Designing a minibinder for a Trp operon repressor

A single tryptophan, the only one in the target chain, lies in the largely helical site that concerns us here. The target is the Trp operon repressor from Candidatus Dojkabacteria, and the binder is a 66-residue minibinder that meets it with two helices. Every structure and binding effect that follows is inferred by computation, and none has been observed in an experiment.

Target sequence: MPPGISIIMNNEDTLADLSKAVMKLRDSKEVASFLKDILTRSELEIVLLRWRVAGLLDQGLPYTQIERETGASSATIAKVSEFLKYGYDGYRIAIDRTKKR

Starting binder sequence: SDDDEDDTAQTVGLLAAAIGVVQDNIDELQNSENAGDEDTQARIIFLQILLQQLKMLMEKFKRKLD

Here is the predicted structure of the unmutated complex.
């Protein structure tokens, strides 16, 4: 079997194996471990930054204040704002559950 | 318990952020001057697979909040 075709077939097998593994993750601690394993340190830092930005946007803070408090660029803040409004509802659900009082 | 529900909600938020980061990385690689390289294409394929897994995982944890 040619190496290039083998790589493509391995990606399909890897997807099936990964999908099974992902569906067995049971709680937030296992998900956190998964993210730390699969993301680079730099990527993980950006993930945490975006989650913090989403919370501040929901509080109504202006972009300039969010930039000062987090160091996030205005482009990043705009991306998070767009995803908060039009994404997969993940930010919205998570924020609403943490605000519940 | 209430600690588990708060952790689940935070997990959904972190997964949403991770989806956004991975999507941006895919877009950046697709627009790079190296986009035609076989190594770059292999990395894009890997990130696309990861993106789908993160979406599946987020949907799973969203259902735990229902």
């Amino acid at each position: 079997m040619p190496p290039g075709i083998s790589i493509i077939m391995n990606n399909e097998d890897t997807l099936a194996d990964l999908s099974k593994a992902v569906m067995k993750l049971r709680d937030s601690k296992e998900v956190a471990s998964f993210l730390k394993d699969i993301l680079t340190r730099s990527e993980l830092e950006i993930v945490l930054l975006r989650w913090r930005v989403a919370g501040l946007l929901d509080q109504g803070l202006p972009y300039t204040q969010i930039e000062r408090e987090t160091g996030a660029s205005s482009a990043t803040i705009a991306k998070v704002s767009e995803f908060l409004k039009y994404g997969y509802d993940g930010y919205r659900i998570a924020i609403d559950r943490t605000k519940k009082r | 318990s209430d600690d588990d529900e708060d952790d689940t909600a935070q997990t959904v938020g972190l997964l949403a952020a991770a989806i956004g980061v991975v999507q941006d990385n895919i877009d950046e690689l697709q627009n790079s001057e190296n986009a035609g390289d076989e190594d770059t294409q292999a990395r894009i394929i890997f990130l696309q697979i990861l993106l789908q897994q993160l979406k599946m995982l987020m949907e799973k944890f969203k259902r735990k909040l229902d």

At the outset, the binder's first helix lies against the target's V47, Y91 and that tryptophan, W51, while its second runs along L18, V22 and F34. All substitutions are in the binder, and each variant is compared with the parent sequence, meaning the best design up to that point.

1. Which direction does affinity for the target move with D to Y at position 7? Prediction: nowhere; it stays about level. In the first helix, D7 only grazes the target's S28, whereas tyrosine rests against it. Small contact changes elsewhere also bring no net gain, and the parent stands.

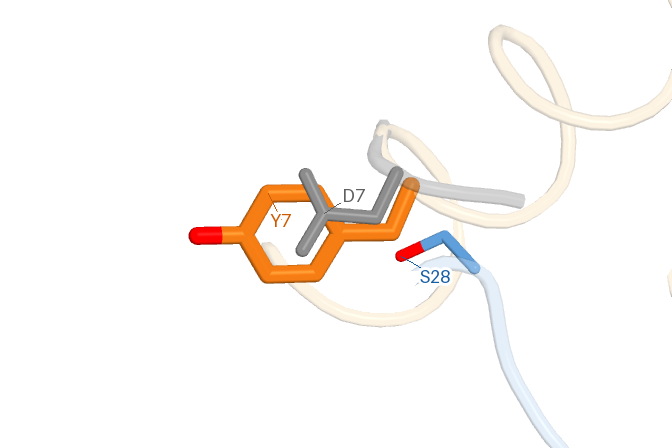
D to Y at position 7 beside target S28, with the old side chain gray, the new one orange and target residues blue, as in all the close-ups. Throughout, dashed lines are the polar contacts of just the one model drawn; only those that persist from model to model count as bonds in the text.

2. What would you expect D to E at position 24, F to I at position 46 and Q to T at position 53 to do to binding? Prediction: probably weaken it. In the first helix, D24 forms salt bridges with the target's R50 and K79, but the longer glutamate keeps only the bridge to R50. In the second helix, isoleucine loses the contact F46 makes with target I38, and threonine no longer reaches target S19. Any of these losses could matter, and we keep the parent.

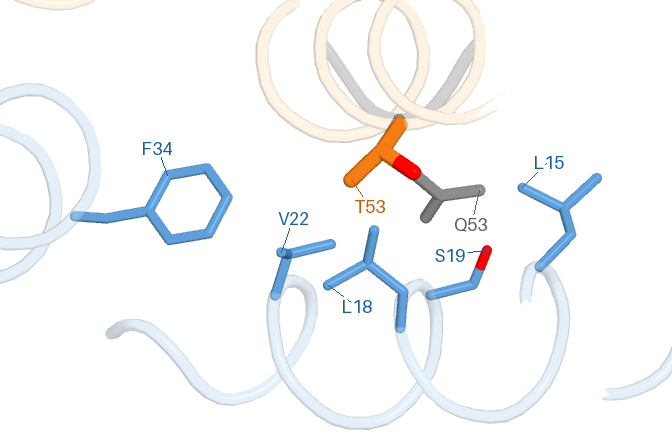
Q to T at position 53, with target L15, L18, S19, V22 and F34.

3. True or false: with L to Y at position 47, the binder no longer binds as well as the parent sequence. Prediction: false; it binds better. L47, in the second helix, has no lasting contact with the target, while tyrosine hydrogen-bonds to the target's E43. Its long ring and hydroxyl tip plausibly reach a carboxylate that leucine cannot satisfy. Y47 is carried forward.

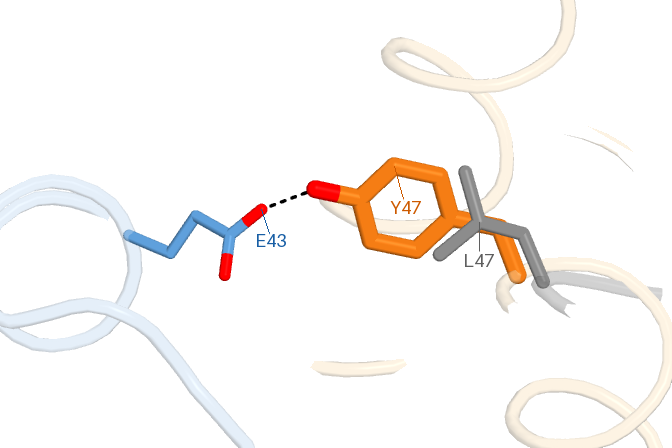
L to Y at position 47, with target E43.

4. Should we prioritize D to S at position 7 with L to A at position 65 when choosing binders to make? Prediction: no particular reason; binding is essentially unchanged. Serine skims the target's S28 just as aspartate does. Near the end of the second helix, L65 leans on target R97 and hydrogen-bonds to it through the backbone, and alanine gives up both interactions. That contact seems dispensable in this pairing, but the parent stays.

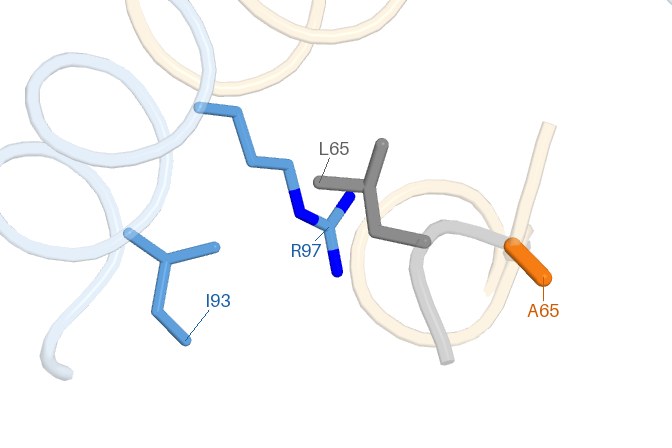
L to A at position 65, with target I93 and R97.

5. Does the variant with A to R at position 16 show enhanced affinity over the parent sequence? Prediction: no, diminished. A16, in the first helix, sits against the target's G90 and Y91. Arginine keeps these neighbors and adds F83, but the binder's K62 loses touch with target I93. A long, charged side chain may be hard to house between close-set surfaces, so an added contact need not help. Alanine stays.

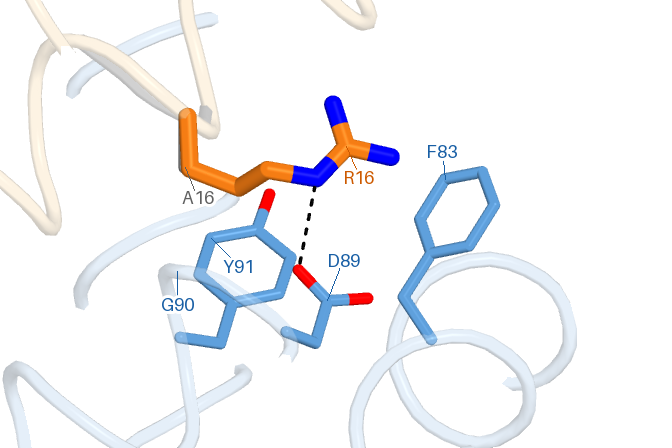
A to R at position 16, with target F83, D89, G90 and Y91.

6. Do E to D at position 5, K to R at position 60 and F to H at position 61 strengthen the binder's hold? Prediction: no, binding gets much weaker. Position 5 only brushes the target's R97 with either acid. In the second helix, K60 hydrogen-bonds to the backbone of target M23 and L25, while arginine keeps only the M23 bond. F61 nestles against target R26, D27 and V31, which the smaller, more polar histidine scarcely meets. A looser grip on this loop is the likely cause, though no substitution is isolated. We keep the parent.

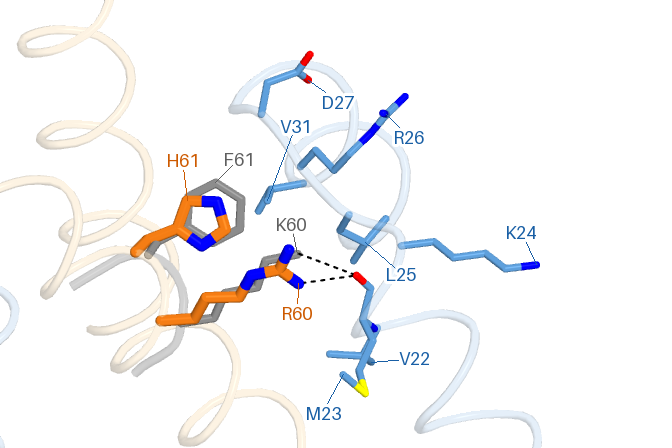
K to R at position 60 and F to H at position 61, with target V22 through D27 and V31.

7. Which way does affinity move with G to K at position 20? Prediction: sharply downward. G20, in the first helix, makes only glancing contact with the target's R50 and F83. Lysine presses against F83, and the binder's L14 loses its contact with target W51. Perhaps the added bulk shifts the helix, and a positive charge near R50 may also be unwelcome. Glycine stays.

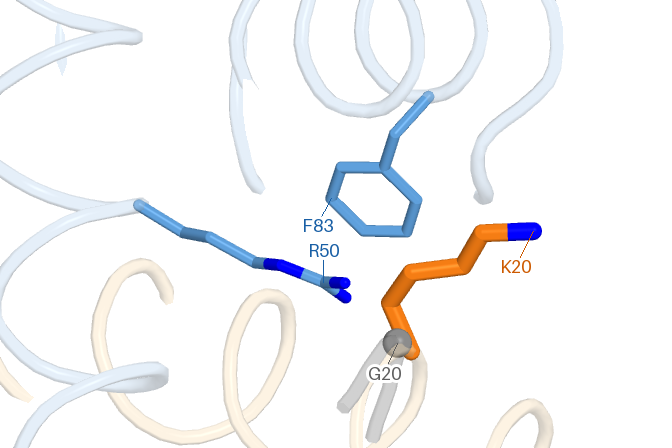
G to K at position 20, with target R50 and F83.

8. What do you expect from Q to Y at position 10 together with M to T at position 56? Prediction: probably weaker binding. In the first helix, Q10 hardly reaches the target's W51 and T98, whereas tyrosine settles against W51. In the second, threonine still meets target M23, as methionine does, and the binder's F61 gains target L25. These contacts do not explain the decline, and the parent stands.

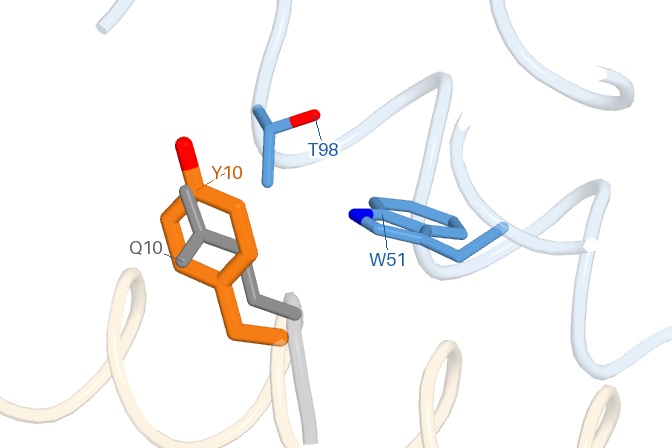
Q to Y at position 10, with target W51 and T98.

9. True or false: with A to S at position 18, the binder falls short of the parent sequence. Prediction: false; it binds about as well. A18, in the first helix, rests on the target's V47, while serine lightly touches L35, L39 and V47. A hydroxyl has little to gain among these hydrocarbon side chains, but serine is apparently small enough to be tolerated. We keep alanine.

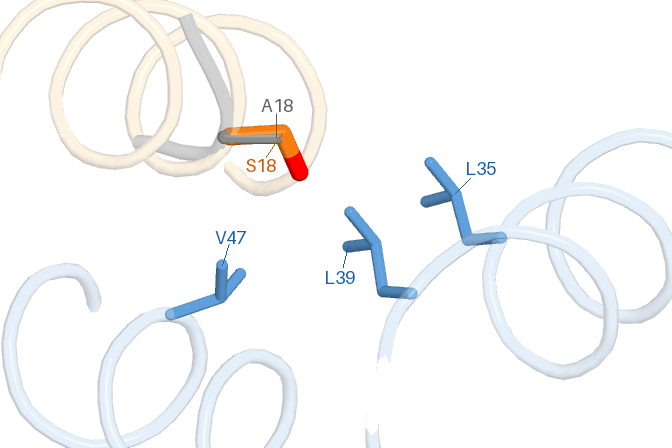
A to S at position 18, with target L35, L39 and V47.

10. Should we prioritize V to T at position 21, Y to H at position 47 and F to E at position 61? Prediction: no, deprioritize them; binding falls steeply. The variant cannot be placed reliably on the target, so we can reason only from the parent. There V21 fits against the target's I46, V47 and R50, Y47 bonds to E43, and F61 covers R26, D27 and V31. Threonine brings polarity to a largely nonpolar patch, histidine shortens the reach, and glutamate puts an acid near D27. Each is a plausible liability, and none is kept.

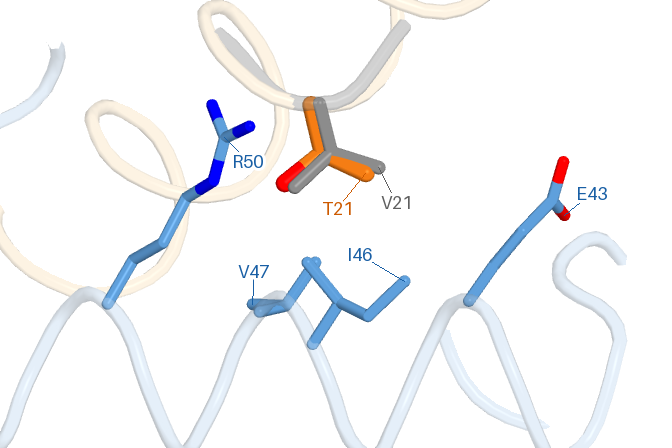
V to T at position 21, with target E43, I46, V47 and R50.

11. Does the variant with K to R at position 64 show enhanced affinity? Prediction: no, comparable. From the end of the second helix, both residues hydrogen-bond to the backbone of the target's R26. Either basic donor seems to serve, and lysine stays.

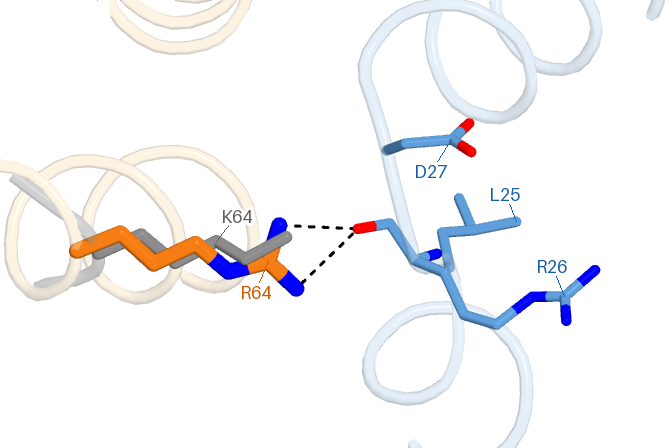
K to R at position 64, with target L25, R26 and D27.

12. Do A to K at position 16 and L to H at position 50 tighten the hold on the target? Prediction: no, binding gets far weaker. No trustworthy arrangement of the complex emerges. In the parent, A16 meets the target's G90 and Y91, and L50, in the second helix, meets F34 and I38. Lysine recalls the long, charged arginine of variant 5, while histidine puts a polar ring on an oily surface. Either could be responsible, and the parent remains.

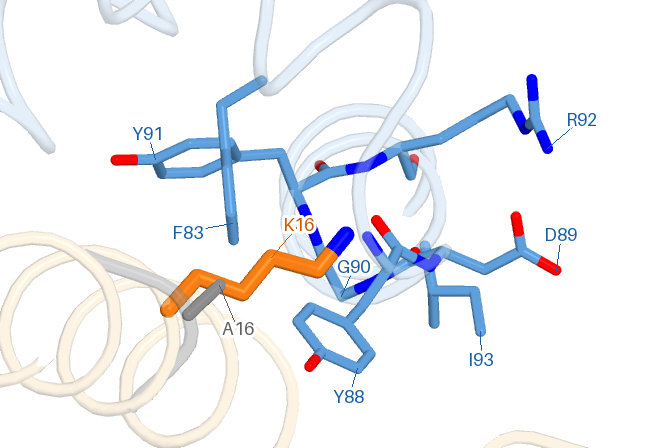
A to K at position 16, with the variant overlaid on the parent's pose, among target F83 and Y88 through I93.

13. In which direction does affinity move with D to K at position 6? Prediction: upward. Near the start of the first helix, D6 has only faint contact with the target's R97 and T98. Lysine sits close to target R101, a like charge, which cannot itself explain a gain. However, the binder's E5 now forms a salt bridge with R97, and its I49 reaches target M9. The benefit may be indirect, through a rearrangement of the binder's acidic beginning. K6 is carried forward.

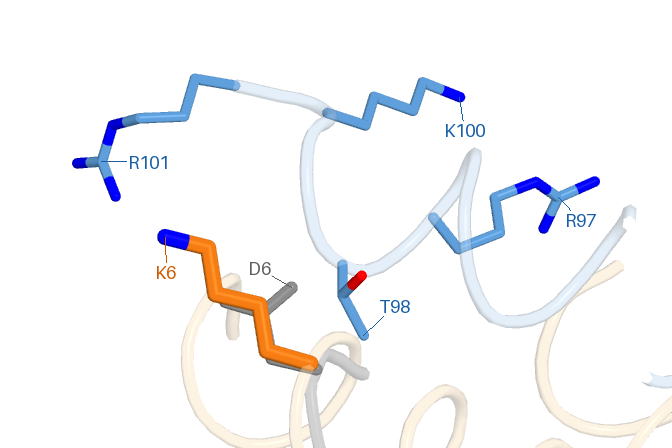
D to K at position 6, with target R97, T98, K100 and R101.

14. What, if anything, would you expect Q to L at position 53 to do to binding? Prediction: probably nothing. Q53 hydrogen-bonds to the target's S19 and lies against S19 and V22. Leucine surrenders the bond but adds contact with target L18. The polar loss and nonpolar gain may roughly cancel, and the parent is unchanged.

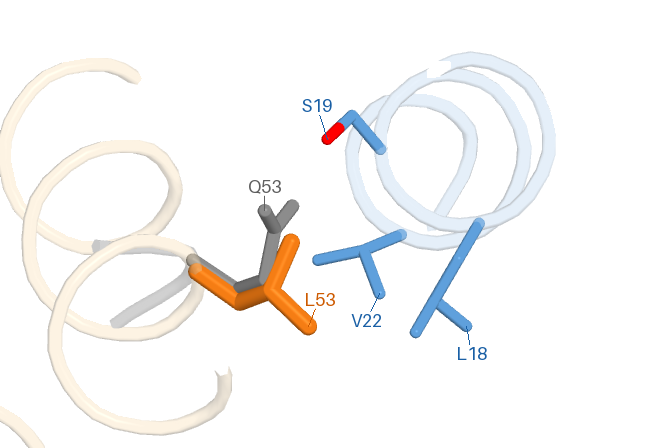
Q to L at position 53, with target L18, S19 and V22.

15. True or false: with A to T at position 16 and Q to E at position 23, the binder holds less well than the parent sequence. Prediction: false; it holds better. Threonine keeps alanine's contacts with the target's G90 and Y91 and adds F83. Arginine also reaches F83, so compactness and lack of charge may be what distinguish threonine. Farther along the first helix, glutamate retains glutamine's hydrogen bond to target Y88 and also lies against that residue. We cannot divide the credit, and both are carried forward.

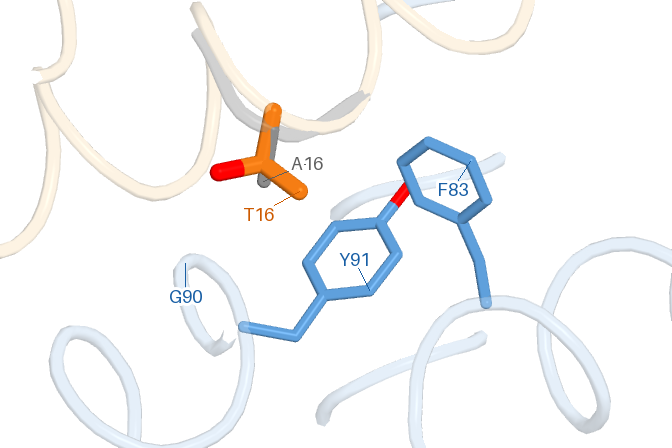
A to T at position 16, with target F83, G90 and Y91.

16. Should we prioritize Q to T at position 10, Q to L at position 53 and M to L at position 56? Prediction: yes; binding rises. Threonine, like glutamine, only skims the target's W51 and T98. L53 again gives up the hydrogen bond to target S19 while lying along L18, S19 and V22, and position 56 moves from target M23 to S19. Elsewhere the binder's L15 gains target L35, while its I49 and L57 lose target L15 and V31, respectively. Since L53 alone makes no difference in variant 14, the gain probably involves the other substitutions or the combination. All three are carried forward.

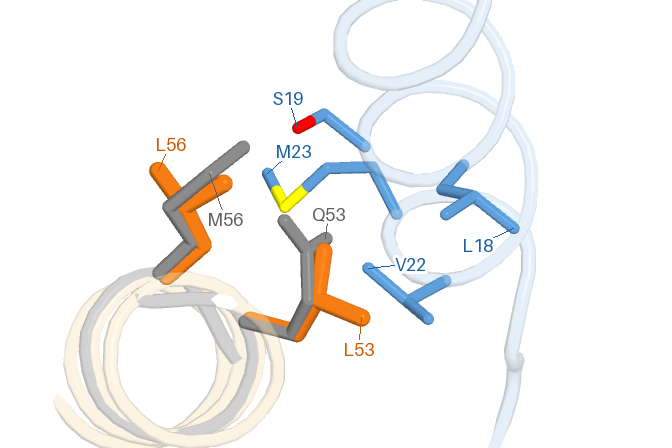
Q to L at position 53 and M to L at position 56, with target L18, S19, V22 and M23.

17. Does the variant with A to L at position 9, I to F at position 45 and K to F at position 60 show enhanced affinity? Prediction: no, greatly diminished. L9 adds the target's I93 to alanine's contacts with A94 and R97. F45 reaches target G4, I5 and I8, where isoleucine has no stable partner. F60 still meets target M23, but its ring cannot make lysine's hydrogen bonds to the backbone of M23 and L25. The binder's E5 also loses its salt bridge, and its V12 and I19 part from target A94 and F83. The new nonpolar contacts apparently cannot cover these losses, and the parent stands.

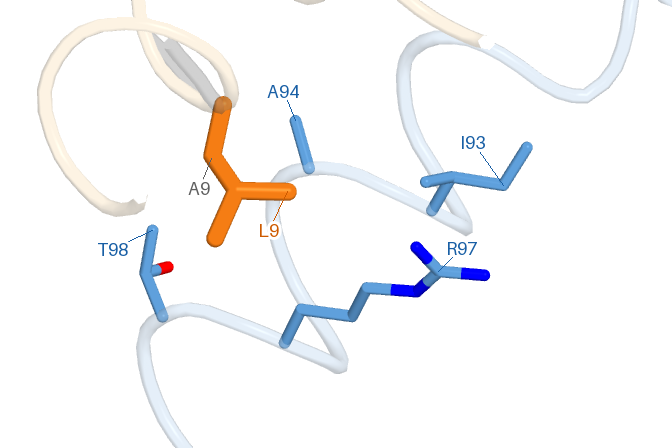
A to L at position 9, with target I93, A94, R97 and T98.

18. Does D to E at position 66 strengthen the binder's hold? Prediction: no, binding stays roughly where it is. At the tail of the chain, both acids merely brush the target's R97, so the extra length seems to offer nothing. Aspartate stays.

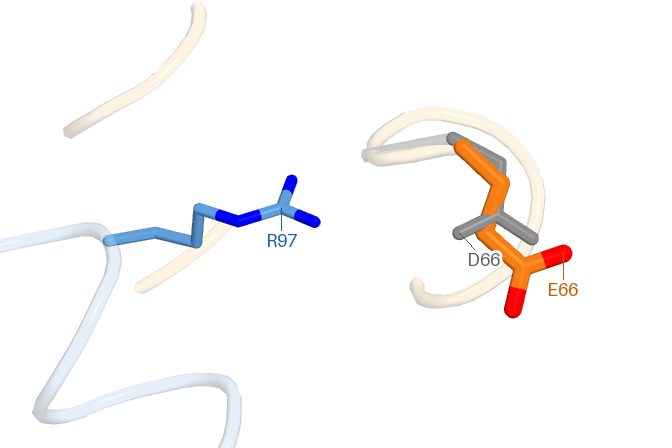
D to E at position 66, with target R97.

The best design overall is variant 16, which carries K6, T10, T16, E23, Y47, L53 and L56. It is predicted to bind far better than the starting design, and its interface is modelled with confidence.

Final binder sequence: SDDDEKDTATTVGLLTAAIGVVEDNIDELQNSENAGDEDTQARIIFYQILLQLLKLLMEKFKRKLD

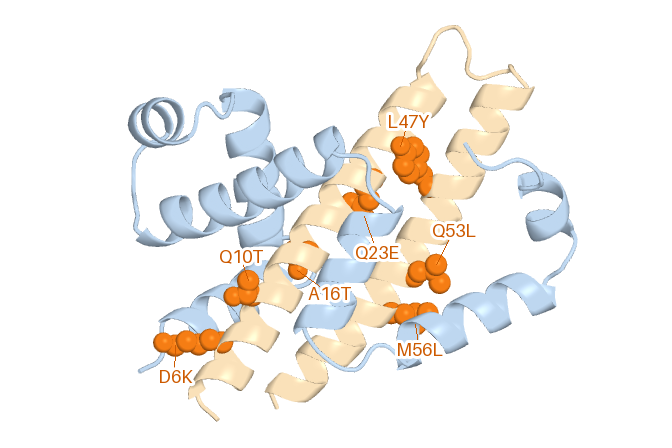
The whole final complex, with the target pale blue, the binder pale orange and the side chains that differ from the start as orange spheres.

What, then, does this target want? The predictions favor a first helix that stays compact where it approaches the target, with glycine at position 20 and a small, uncharged residue at 16. They retain nonpolar side chains through the core: the binder's V21 against target I46 and V47, L50 against I38, and F61 against R26, D27 and V31, although these positions are changed only in combinations. Leucines at 53 and 56 are favored as a set with T10.

Around that core, the predictions favor well-placed polar groups. Tyrosine at 47, bonding to target E43, and lysine at 6, accompanied by a salt bridge from the binder's E5 to target R97, each help on their own. The best design also uses the binder's D24 to pair with target R50 and K79, E23 to meet Y88, and K60 to bond to the backbone of M23 and L25. Positions 7, 18, 64, 65 and 66 appear tolerant of the substitutions tried. The predictions disfavor long, basic side chains at 16 or 20, combinations that make the core more polar or strip K60 of its backbone bonds, and bulk that gains contact at the expense of interactions already in place.